The target is thioredoxin from Fusibacter.

Target sequence: MIELSKENFQEEVISKNGLVIVDFFGDGCEPCKALMPEFEAIASEFNGKAHFGKLNTTAERKLAISQRVLGIPTVVFYKDGQRIAECTKEAANRQVIVENILKHL

Starting nanobody (the binder), numbered sequentially along its chain: QVQLVESGGGLVQAGDSLRLSCAASGRTDGIYLMGWFRQAPGKERERVASIDVDGLGTDYADSVKGRFTISRDNAKRTLYLQMNTLKPEDTAVYYCAASDDNFETYWGQGTQVTVSS

Here is the predicted structure of the unmutated complex.
Amino acid sequence: MIELSKENFQEEVISKNGLVIVDFFGDGCEPCKALMPEFEAIASEFNGKAHFGKLNTTAERKLAISQRVLGIPTVVFYKDGQRIAECTKEAANRQVIVENILKHL
Amino acid sequence: QVQLVESGGGLVQAGDSLRLSCAASGRTDGIYLMGWFRQAPGKERERVASIDVDGLGTDYADSVKGRFTISRDNAKRTLYLQMNTLKPEDTAVYYCAASDDNFETYWGQGTQVTVSS
Repeated sequence: MIELSKENFQEEVISKNGLVIVDFFGDGCEPCKALMPEFEAIASEFNGKAHFGKLNTTAERKLAISQRVLGIPTVVFYKDGQRIAECTKEAANRQVIVENILKHL
Repeated sequence: QVQLVESGGGLVQAGDSLRLSCAASGRTDGIYLMGWFRQAPGKERERVASIDVDGLGTDYADSVKGRFTISRDNAKRTLYLQMNTLKPEDTAVYYCAASDDNFETYWGQGTQVTVSS
């Protein structure tokens, strides 16, 4: 799983072929902290089938705004550089994330 | 801290226009993104349009491009959605949303739009 920033987002997400899943989180966000271990486990389960990244909205506020992130945690699904799905807050859970991955592989 | 109240929904015929309004009140400083979302029965809530509060950037779902226009009146703290050439598939509850710079999200209670063929 890669840490995303304004320096690598284009290469790792926008210009990346295939499915890229990004966890937008922030400092002091308790639901984000609860999600991260599950997101890492999912990333391990789909290793070699999809790409996974995380973005700290506290550190990369302008980048998060440019991606129209409504609230945190938000998991955004990119396919060939295009936003194809998102799930936010309570909808950002293991079941919903896995369902979206399987739908778009 | 932010309250959003939608209005302007109703029952219309295919091809008609409607204009939705969203009045924002409370502490609106720090809001960076506002938008319109909709939820049809049995479907997930989807983004229809969004607008940057500090910039001129707008974003639209592909299904509404060219038909819907989002706009803001900063003086009245009001968000609008002009919906032209309405189709039955536009039938949904429409929600106003705002996000602050801490990524906290505020939602209105929604307004029903029903488009009959």

All structures and changes in binding described here were computed, not measured.

## Mutant 1: Tyr32Lys and Asn102Asp

With Tyr32Lys in CDR1 and Asn102Asp in CDR3, the binder outperformed the starting design in silico. Asn102 had only grazed the target's Arg61, whereas the negatively charged Asp102 formed a salt bridge with it. Lys32 still packed on the target's Ile65 but lacked the tyrosine's hydrogen bond to the Val69 backbone, and the binder's Ser99 and Thr105 loosened their hold on the target's Leu70. The salt bridge was a plausible source of the gain, though neither mutation was tested alone. Both were kept, making this the current lead.

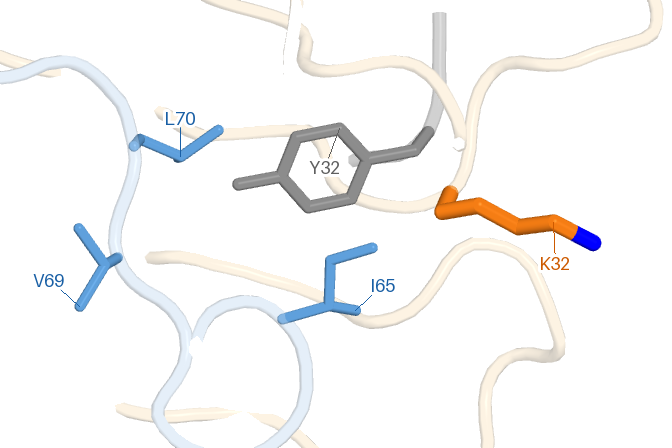
Tyr32Lys is shown near Ile65, Val69 and Leu70, with the old side chain in gray, the new one in orange and target residues in blue. Only one of the repeated predictions is pictured each time, with dashes for its possible hydrogen bonds; the text follows the consensus of the predictions, so the two can differ.

## Mutant 2: Ser50His and Gly57Asn

The CDR2 pair Ser50His and Gly57Asn was predicted to bind more weakly than the current lead. Both original residues lay at the fringe of the target's Arg68, and the mutant could not be placed on the target with confidence. Larger side chains may have crowded the arginine, or the loop may have needed the backbone freedom of glycine. Neither mutation was kept.

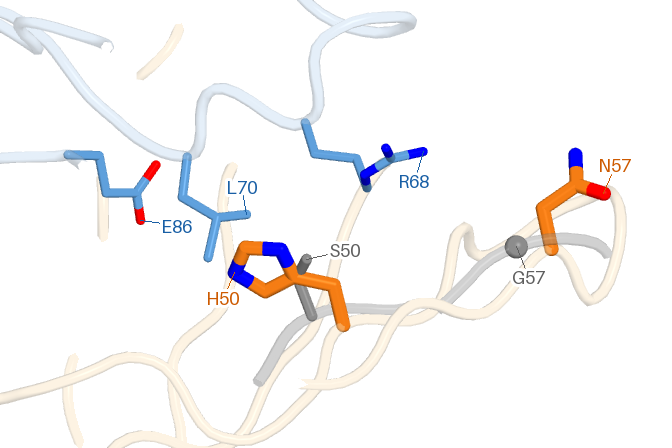
Ser50His and Gly57Asn are shown with the target's Arg68, Leu70 and Glu86.

## Mutant 3: Asp101Glu

Asp101Glu, in CDR3, left predicted affinity essentially unchanged. The aspartate had brushed the target's Arg61 and Ile65, and the glutamate brushed only Arg61. Lengthening the acid by a methylene group produced no salt bridge, suggesting that this position was peripheral. The current lead retained Asp101.

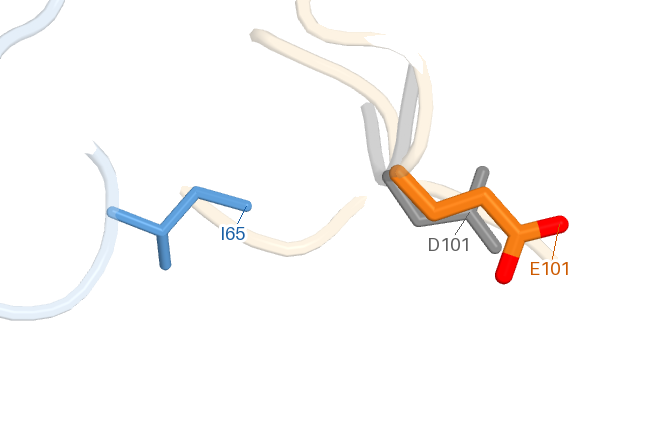
Asp101Glu is shown beside the target's Ile65.

## Mutant 4: Leu33Met and Thr58Phe

Combining Leu33Met in CDR1 with Thr58Phe in CDR2 was expected to reduce affinity. Leu33 had nestled against the target's Ile65, Arg68, Val69 and Leu70, while Thr58 hardly reached Arg68. No reliable pose emerged for the mutant. Methionine is hydrophobic but more flexible than branched leucine and may have fitted less snugly, although the bulky Phe58 could also have been responsible. Both were dropped.

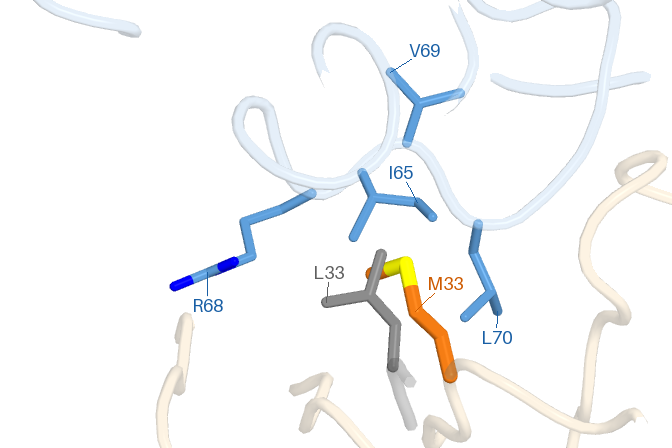
Leu33Met is shown among the target's Ile65, Arg68, Val69 and Leu70.

## Mutant 5: Asp100Tyr and Asp102Glu

Asp100Tyr and Asp102Glu, both in CDR3, made the binder much less likely to bind, by the model. Asp100 had no consistent contact with the target, but Asp102 held the salt bridge to its Arg61. The mutant's binding mode was uncertain. Glutamate preserved the charge but may have put it at the wrong distance, or the tyrosine may have reshaped the loop. Both aspartates stayed.

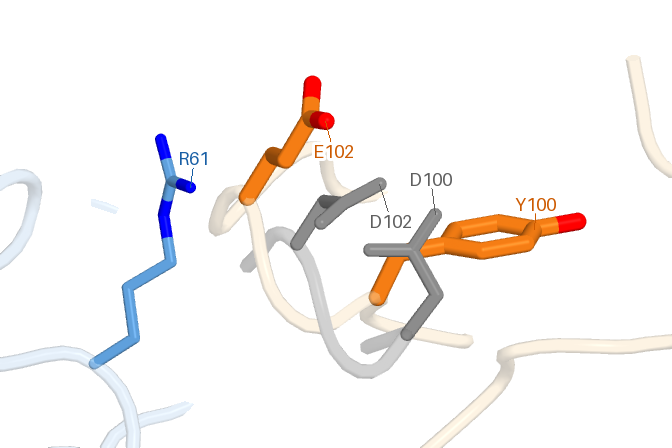
Asp102Glu and Asp100Tyr are shown with the target's Arg61.

## Mutant 6: Gly35Leu and Asp59Asn

Gly35Leu in CDR1, together with Asp59Asn in CDR2, was predicted to destabilize the complex severely. Gly35 had been in marginal contact with the target's Leu70, and Asp59 with its Arg68 and Arg83. The model found no convincing arrangement afterwards. A leucine could have taken up space needed by Leu70, while the amide removed a negative charge near the arginines. The effects could not be separated, and the pair was discarded.

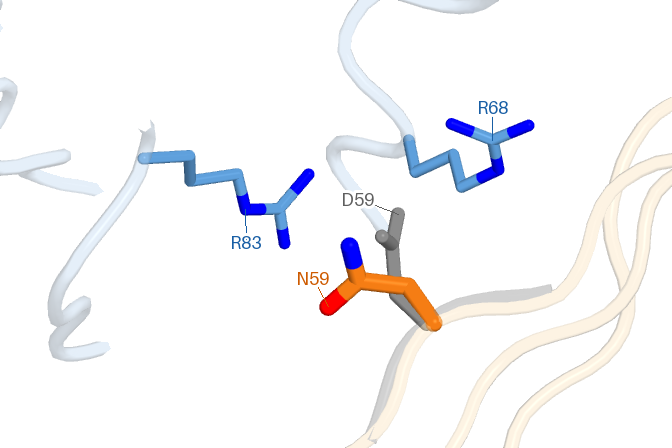
Asp59Asn is shown near the target's Arg68 and Arg83, with the mutant laid onto the earlier design's pose.

## Mutant 7: Asp52Phe

The CDR2 mutation Asp52Phe was predicted to make the binder bind far more tightly. Asp52 had formed a salt bridge with the target's Arg68, and Phe52 instead packed against Ile65, Ser66 and Arg68. An aromatic ring can cover both an aliphatic side chain and the flat face of an arginine, which probably outweighed an exposed ion pair.

Nearby, the binder's Ser50 gained a hydrogen bond to Arg68 and its Leu33 lost contact with Ile65. Its Asp102 exchanged the salt bridge with the target's Arg61 for a backbone hydrogen bond. This mutant became the current lead.

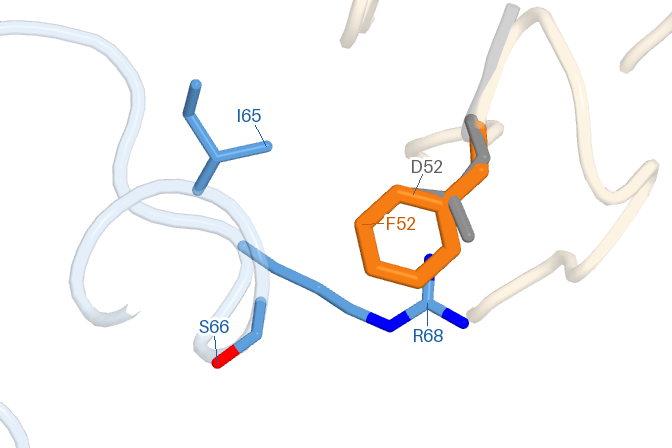
Asp52Phe is shown with the target's Ile65, Ser66 and Arg68.

## Mutant 8: Ala97Asp

Placing Ala97Asp at the base of CDR3 caused the binder to underperform badly in silico. The alanine's methyl group had just reached the target's Leu70, and the mutant gave no trustworthy pose. Burying a carboxylate beside a leucine would strip it of water without offering a partner, a likely reason for the loss. Ala97 was retained.

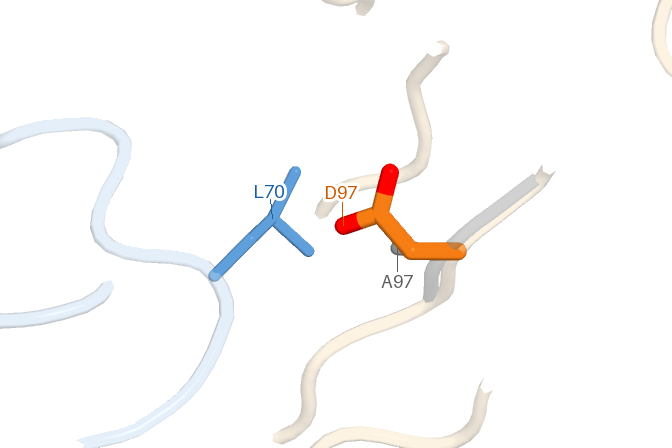
Ala97Asp is shown next to the target's Leu70, with the mutant superimposed on the earlier design's pose.

## Mutant 9: Ala98Val

Ala98Val, in CDR3, was expected to lower affinity. Like alanine, valine made only glancing contact with the target's Leu70. Elsewhere, the binder's Asp102 went from a backbone hydrogen bond to a salt bridge with the target's Arg61, and its Phe103 picked up packing on the target's Ile65. These contacts did not explain the decline, and the mutation was not kept.

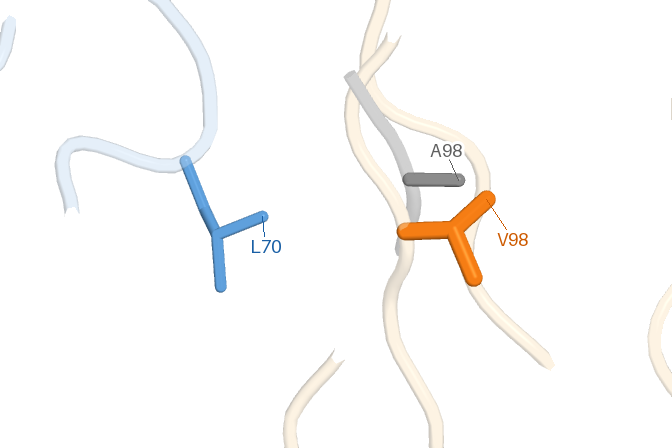
Ala98Val is shown beside the target's Leu70.

## Mutant 10: Leu33Lys

By the model, Leu33Lys in CDR1 left the binder far less likely to bind. Leu33 had packed on the target's Arg68 and Leu70, and with lysine the complex was no longer confidently modelled. The mutation put a positive charge next to an arginine and removed a branched hydrophobic partner for Leu70, both probably unfavorable. The current lead kept its leucine.

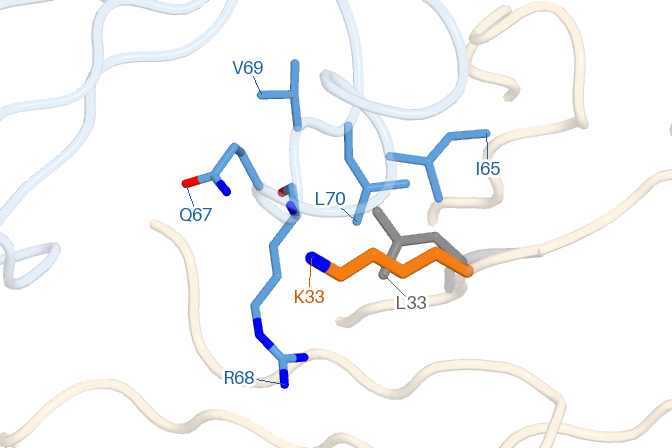
Leu33Lys is shown with target residues Ile65 through Leu70 that lie nearby, including Gln67, Arg68 and Val69, with the mutant laid onto the earlier design's pose.

## Mutant 11: Gly35Val and Thr105Gln

The mutant carrying Gly35Val in CDR1 and Thr105Gln in CDR3 underperformed the current lead in silico. Val35, like the glycine, scarcely met the target's Leu70. Thr105 had packed on the target's Gly71 and hydrogen bonded to its backbone; the longer Gln105 spread over Leu70, Gly71 and Lys89 and hydrogen bonded to Thr88.

The binder's Ala97 and Ser99 also engaged Leu70, and its Arg47 bonded to the target's Arg68 backbone. However, framework residues Phe37, Glu44 and Arg47 lost their packing on the target's Thr88, Ala91 and Glu86, respectively. That loss may have outweighed the new contacts. Neither mutation was carried forward.

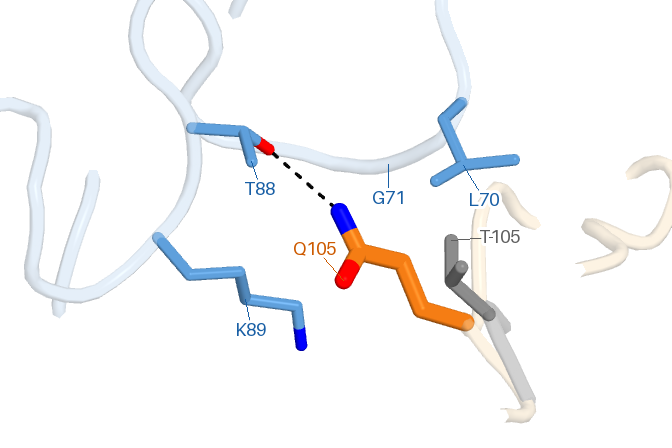
Thr105Gln is shown with the target's Leu70, Gly71, Thr88 and Lys89, with the old binder laid onto the new pose.

## Mutant 12: Ser50Glu and Ala98Phe

A large drop in affinity was predicted for Ser50Glu in CDR2 combined with Ala98Phe in CDR3. Ser50 had hydrogen bonded to the target's Arg68, and Ala98 had lightly touched Leu70. The mutant had no dependable pose. Glutamate could in principle pair with arginine, but may have been too long here or repelled by the target's Glu86. Given the valine result, position 98 may also have had little room to spare. Both mutations were set aside.

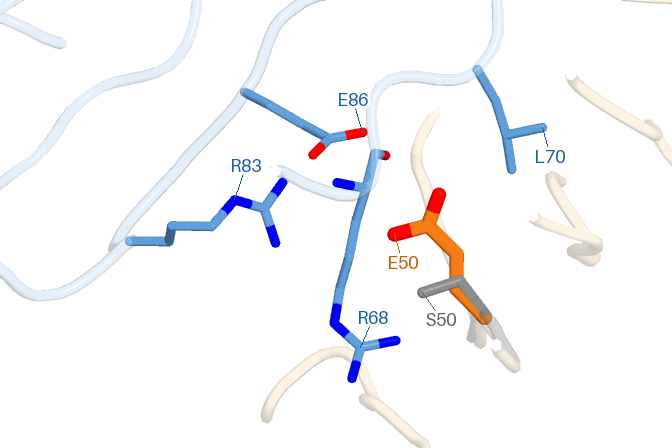
Ser50Glu is shown among the target's Arg68, Leu70, Arg83 and Glu86, with the mutant overlaid on the earlier design's pose.

## Mutant 13: Gly57Asp and Ser99Val

Gly57Asp in CDR2 and Ser99Val in CDR3 together were predicted to bind much more weakly. The binder's Gly57 had skirted the target's Arg68, and Ser99 had skirted Val69, Leu70 and Gly71. With the mutant's placement unresolved, the contacts could not show which mutation was responsible. Glycine can adopt backbone angles that strain other residues, so a distorted CDR2 was one possibility. The current lead was unchanged.

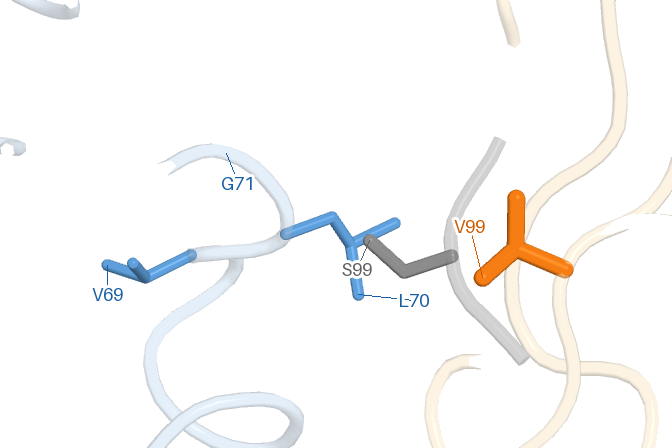
Ser99Val is shown with the target's Val69, Leu70 and Gly71.

## Mutant 14: Ser99Arg

On its own, the CDR3 mutation Ser99Arg was expected to reduce affinity sharply. The small serine had sat loosely against the target's Val69, Leu70 and Gly71, and the arginine mutant could not be docked with confidence. This nonpolar stretch probably offered neither the room nor a countercharge for so long a cationic side chain. The mutation was not adopted.

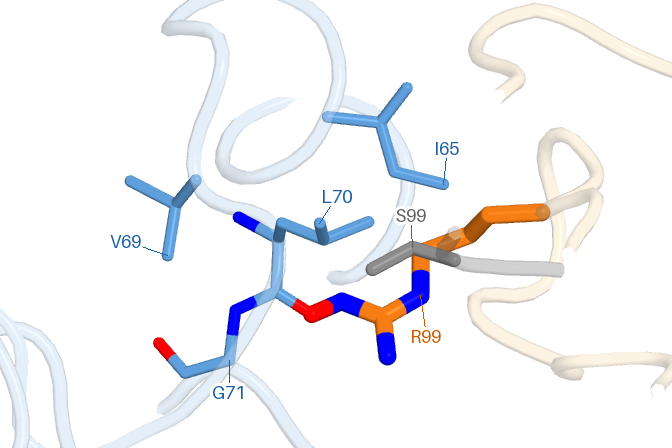
Ser99Arg is shown near the target's Ile65, Val69, Leu70 and Gly71.

## Mutant 15: Gly57Thr and Asp100Gly

With Gly57Thr in CDR2 and Asp100Gly in CDR3, the binder fell far behind the current lead in silico. Gly57 and Asp100 had made only faint contact with the target's Arg68 and Ile65, respectively, yet no credible pose remained. The cause may have lain in loop shape, since one mutation restricted the backbone and the other freed it. Both were dropped.

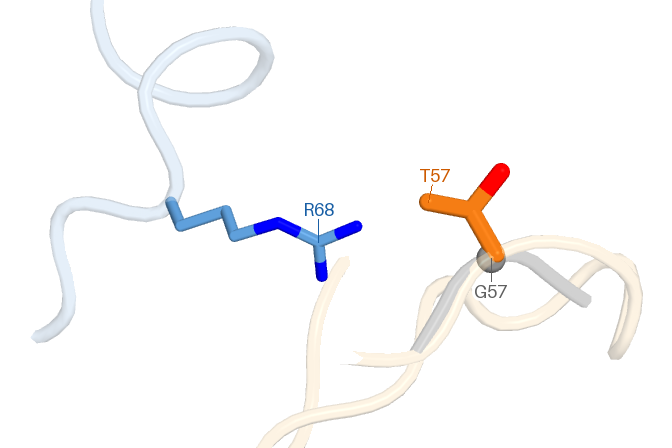
The binder's Gly57Thr is shown near the target's Arg68, with the mutant laid onto the earlier design's pose.

## Mutant 16: Ala97Trp and Ser99Phe

The model rated the CDR3 pair Ala97Trp and Ser99Phe as much less likely to bind. Both original residues had bordered the target's Leu70, with Ser99 also close to Val69 and Gly71. The mutant's position on the target was uncertain. Aromatic rings suit a nonpolar surface chemically, but one or both were probably too large for the space around Leu70. Neither was kept.

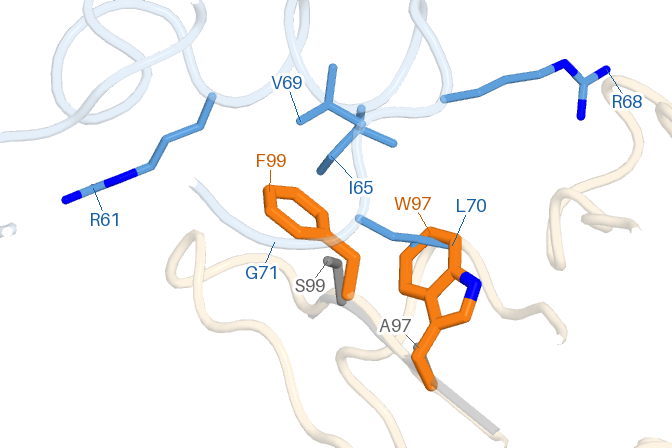
Ser99Phe and Ala97Trp are shown with the target's Arg61, Ile65 and Arg68 through Gly71, with the mutant superimposed on the earlier design's pose.

## Mutant 17: Ser99Val and Thr105Ser

Ser99Val and Thr105Ser, both in CDR3, were predicted to stabilize the complex greatly. Where Ser99 had only grazed the target's loop, Val99 packed on Ile65 and Leu70. Ser105 gave up the threonine's contacts with the target's Gly71 and hydrogen bonded to the Leu70 backbone instead. The binder's Arg45 gained packing on the target's Lys89, Phe103 did so on Ile65, and Asp102 traded its backbone hydrogen bond for the salt bridge with Arg61.

A compact hydrophobe and a smaller hydroxyl side chain may have let CDR3 settle more closely, though neither was tested alone. Valine had also appeared in mutant 13, suggesting that Gly57Asp was the problem there or that Val99 needed Ser105. Both mutations entered the current lead.

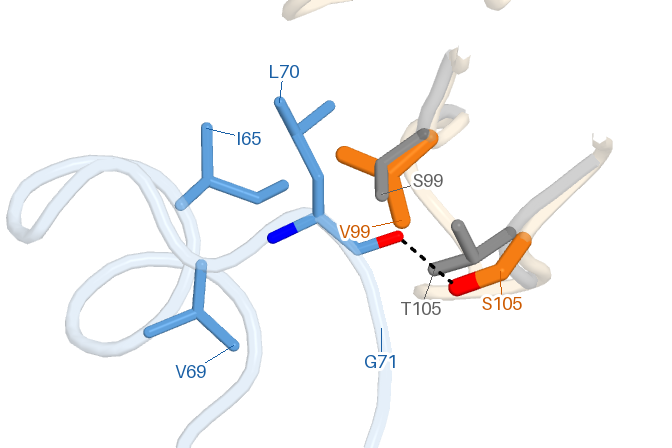
Ser99Val and Thr105Ser are shown with the target's Ile65, Val69, Leu70 and Gly71.

## Mutant 18: Asp59Ile and Phe103Tyr

Asp59Ile in CDR2 with Phe103Tyr in CDR3 was predicted to weaken binding substantially. Asp59 had rested against the target's Arg68, and Phe103 was surrounded by the target's Thr57, Arg61, Ala64, Ile65, Val69 and Ile72. The mutant yielded no well-defined complex. The tyrosine hydroxyl may have been buried without room or a partner, and isoleucine removed a charge complementary to Arg68. Neither was retained.

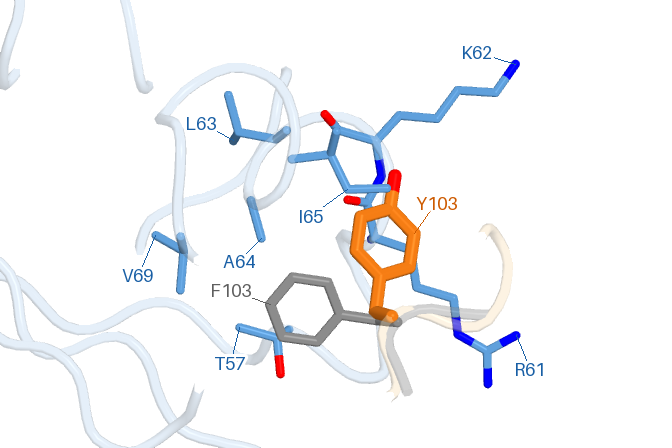
Phe103Tyr is shown with the target's Thr57, Arg61 through Ile65, and Val69, with the mutant laid onto the earlier design's pose.

## The resulting design

Mutant 17 was the best design overall, carrying Tyr32Lys, Asp52Phe, Ser99Val, Asn102Asp and Thr105Ser. It far outperformed the starting nanobody in silico, and its interface was predicted with confidence.

Final sequence: QVQLVESGGGLVQAGDSLRLSCAASGRTDGIKLMGWFRQAPGKERERVASIFVDGLGTDYADSVKGRFTISRDNAKRTLYLQMNTLKPEDTAVYYCAAVDDDFESYWGQGTQVTVSS

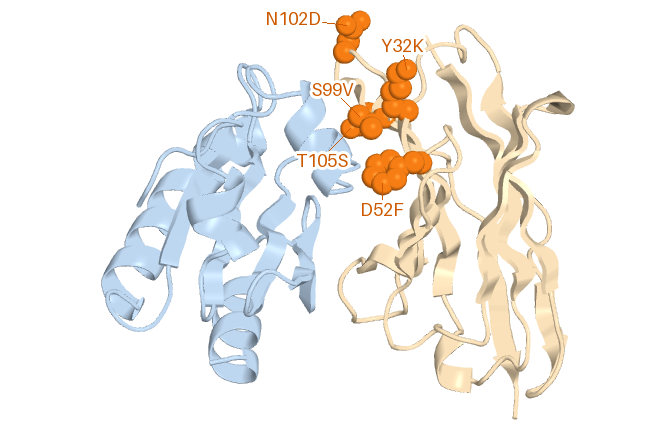
The final complex is shown with the target in pale blue, the binder in pale orange and side chains that differ from the start as orange spheres.

## What the predictions favored

The predictions favored close hydrophobic packing around the target's Ile65 and Leu70. In the binder, that meant leucine at 33, phenylalanine at 37, alanine at 97 and valine at 99, with Phe103 lodged between the target's helix and loop and a small hydroxyl at 105 reaching the Leu70 backbone. The target's Arg68 was better served by an aromatic ring at 52 than by an acid, with Ser50 and Asp59 alongside. Aspartate at 102 complemented the target's Arg61.

The binder's framework extended the interface: Arg47 and Arg45 formed salt bridges with the target's Glu86 and Glu90, Trp107 covered Thr88 and Lys89, and Glu44 lay against Ala91 and Val96. These positions were never varied.

The clearest things to avoid were charged residues near the target's Leu70 (lysine at 33, aspartate at 97, arginine at 99) and valine in place of Ala98. Replacing the binder's Gly35, Ser50, Gly57, Asp59, Asp100 or Phe103, or putting aromatics at 97 to 99, was also disfavored, but only in paired mutations, so those cautions were less certain.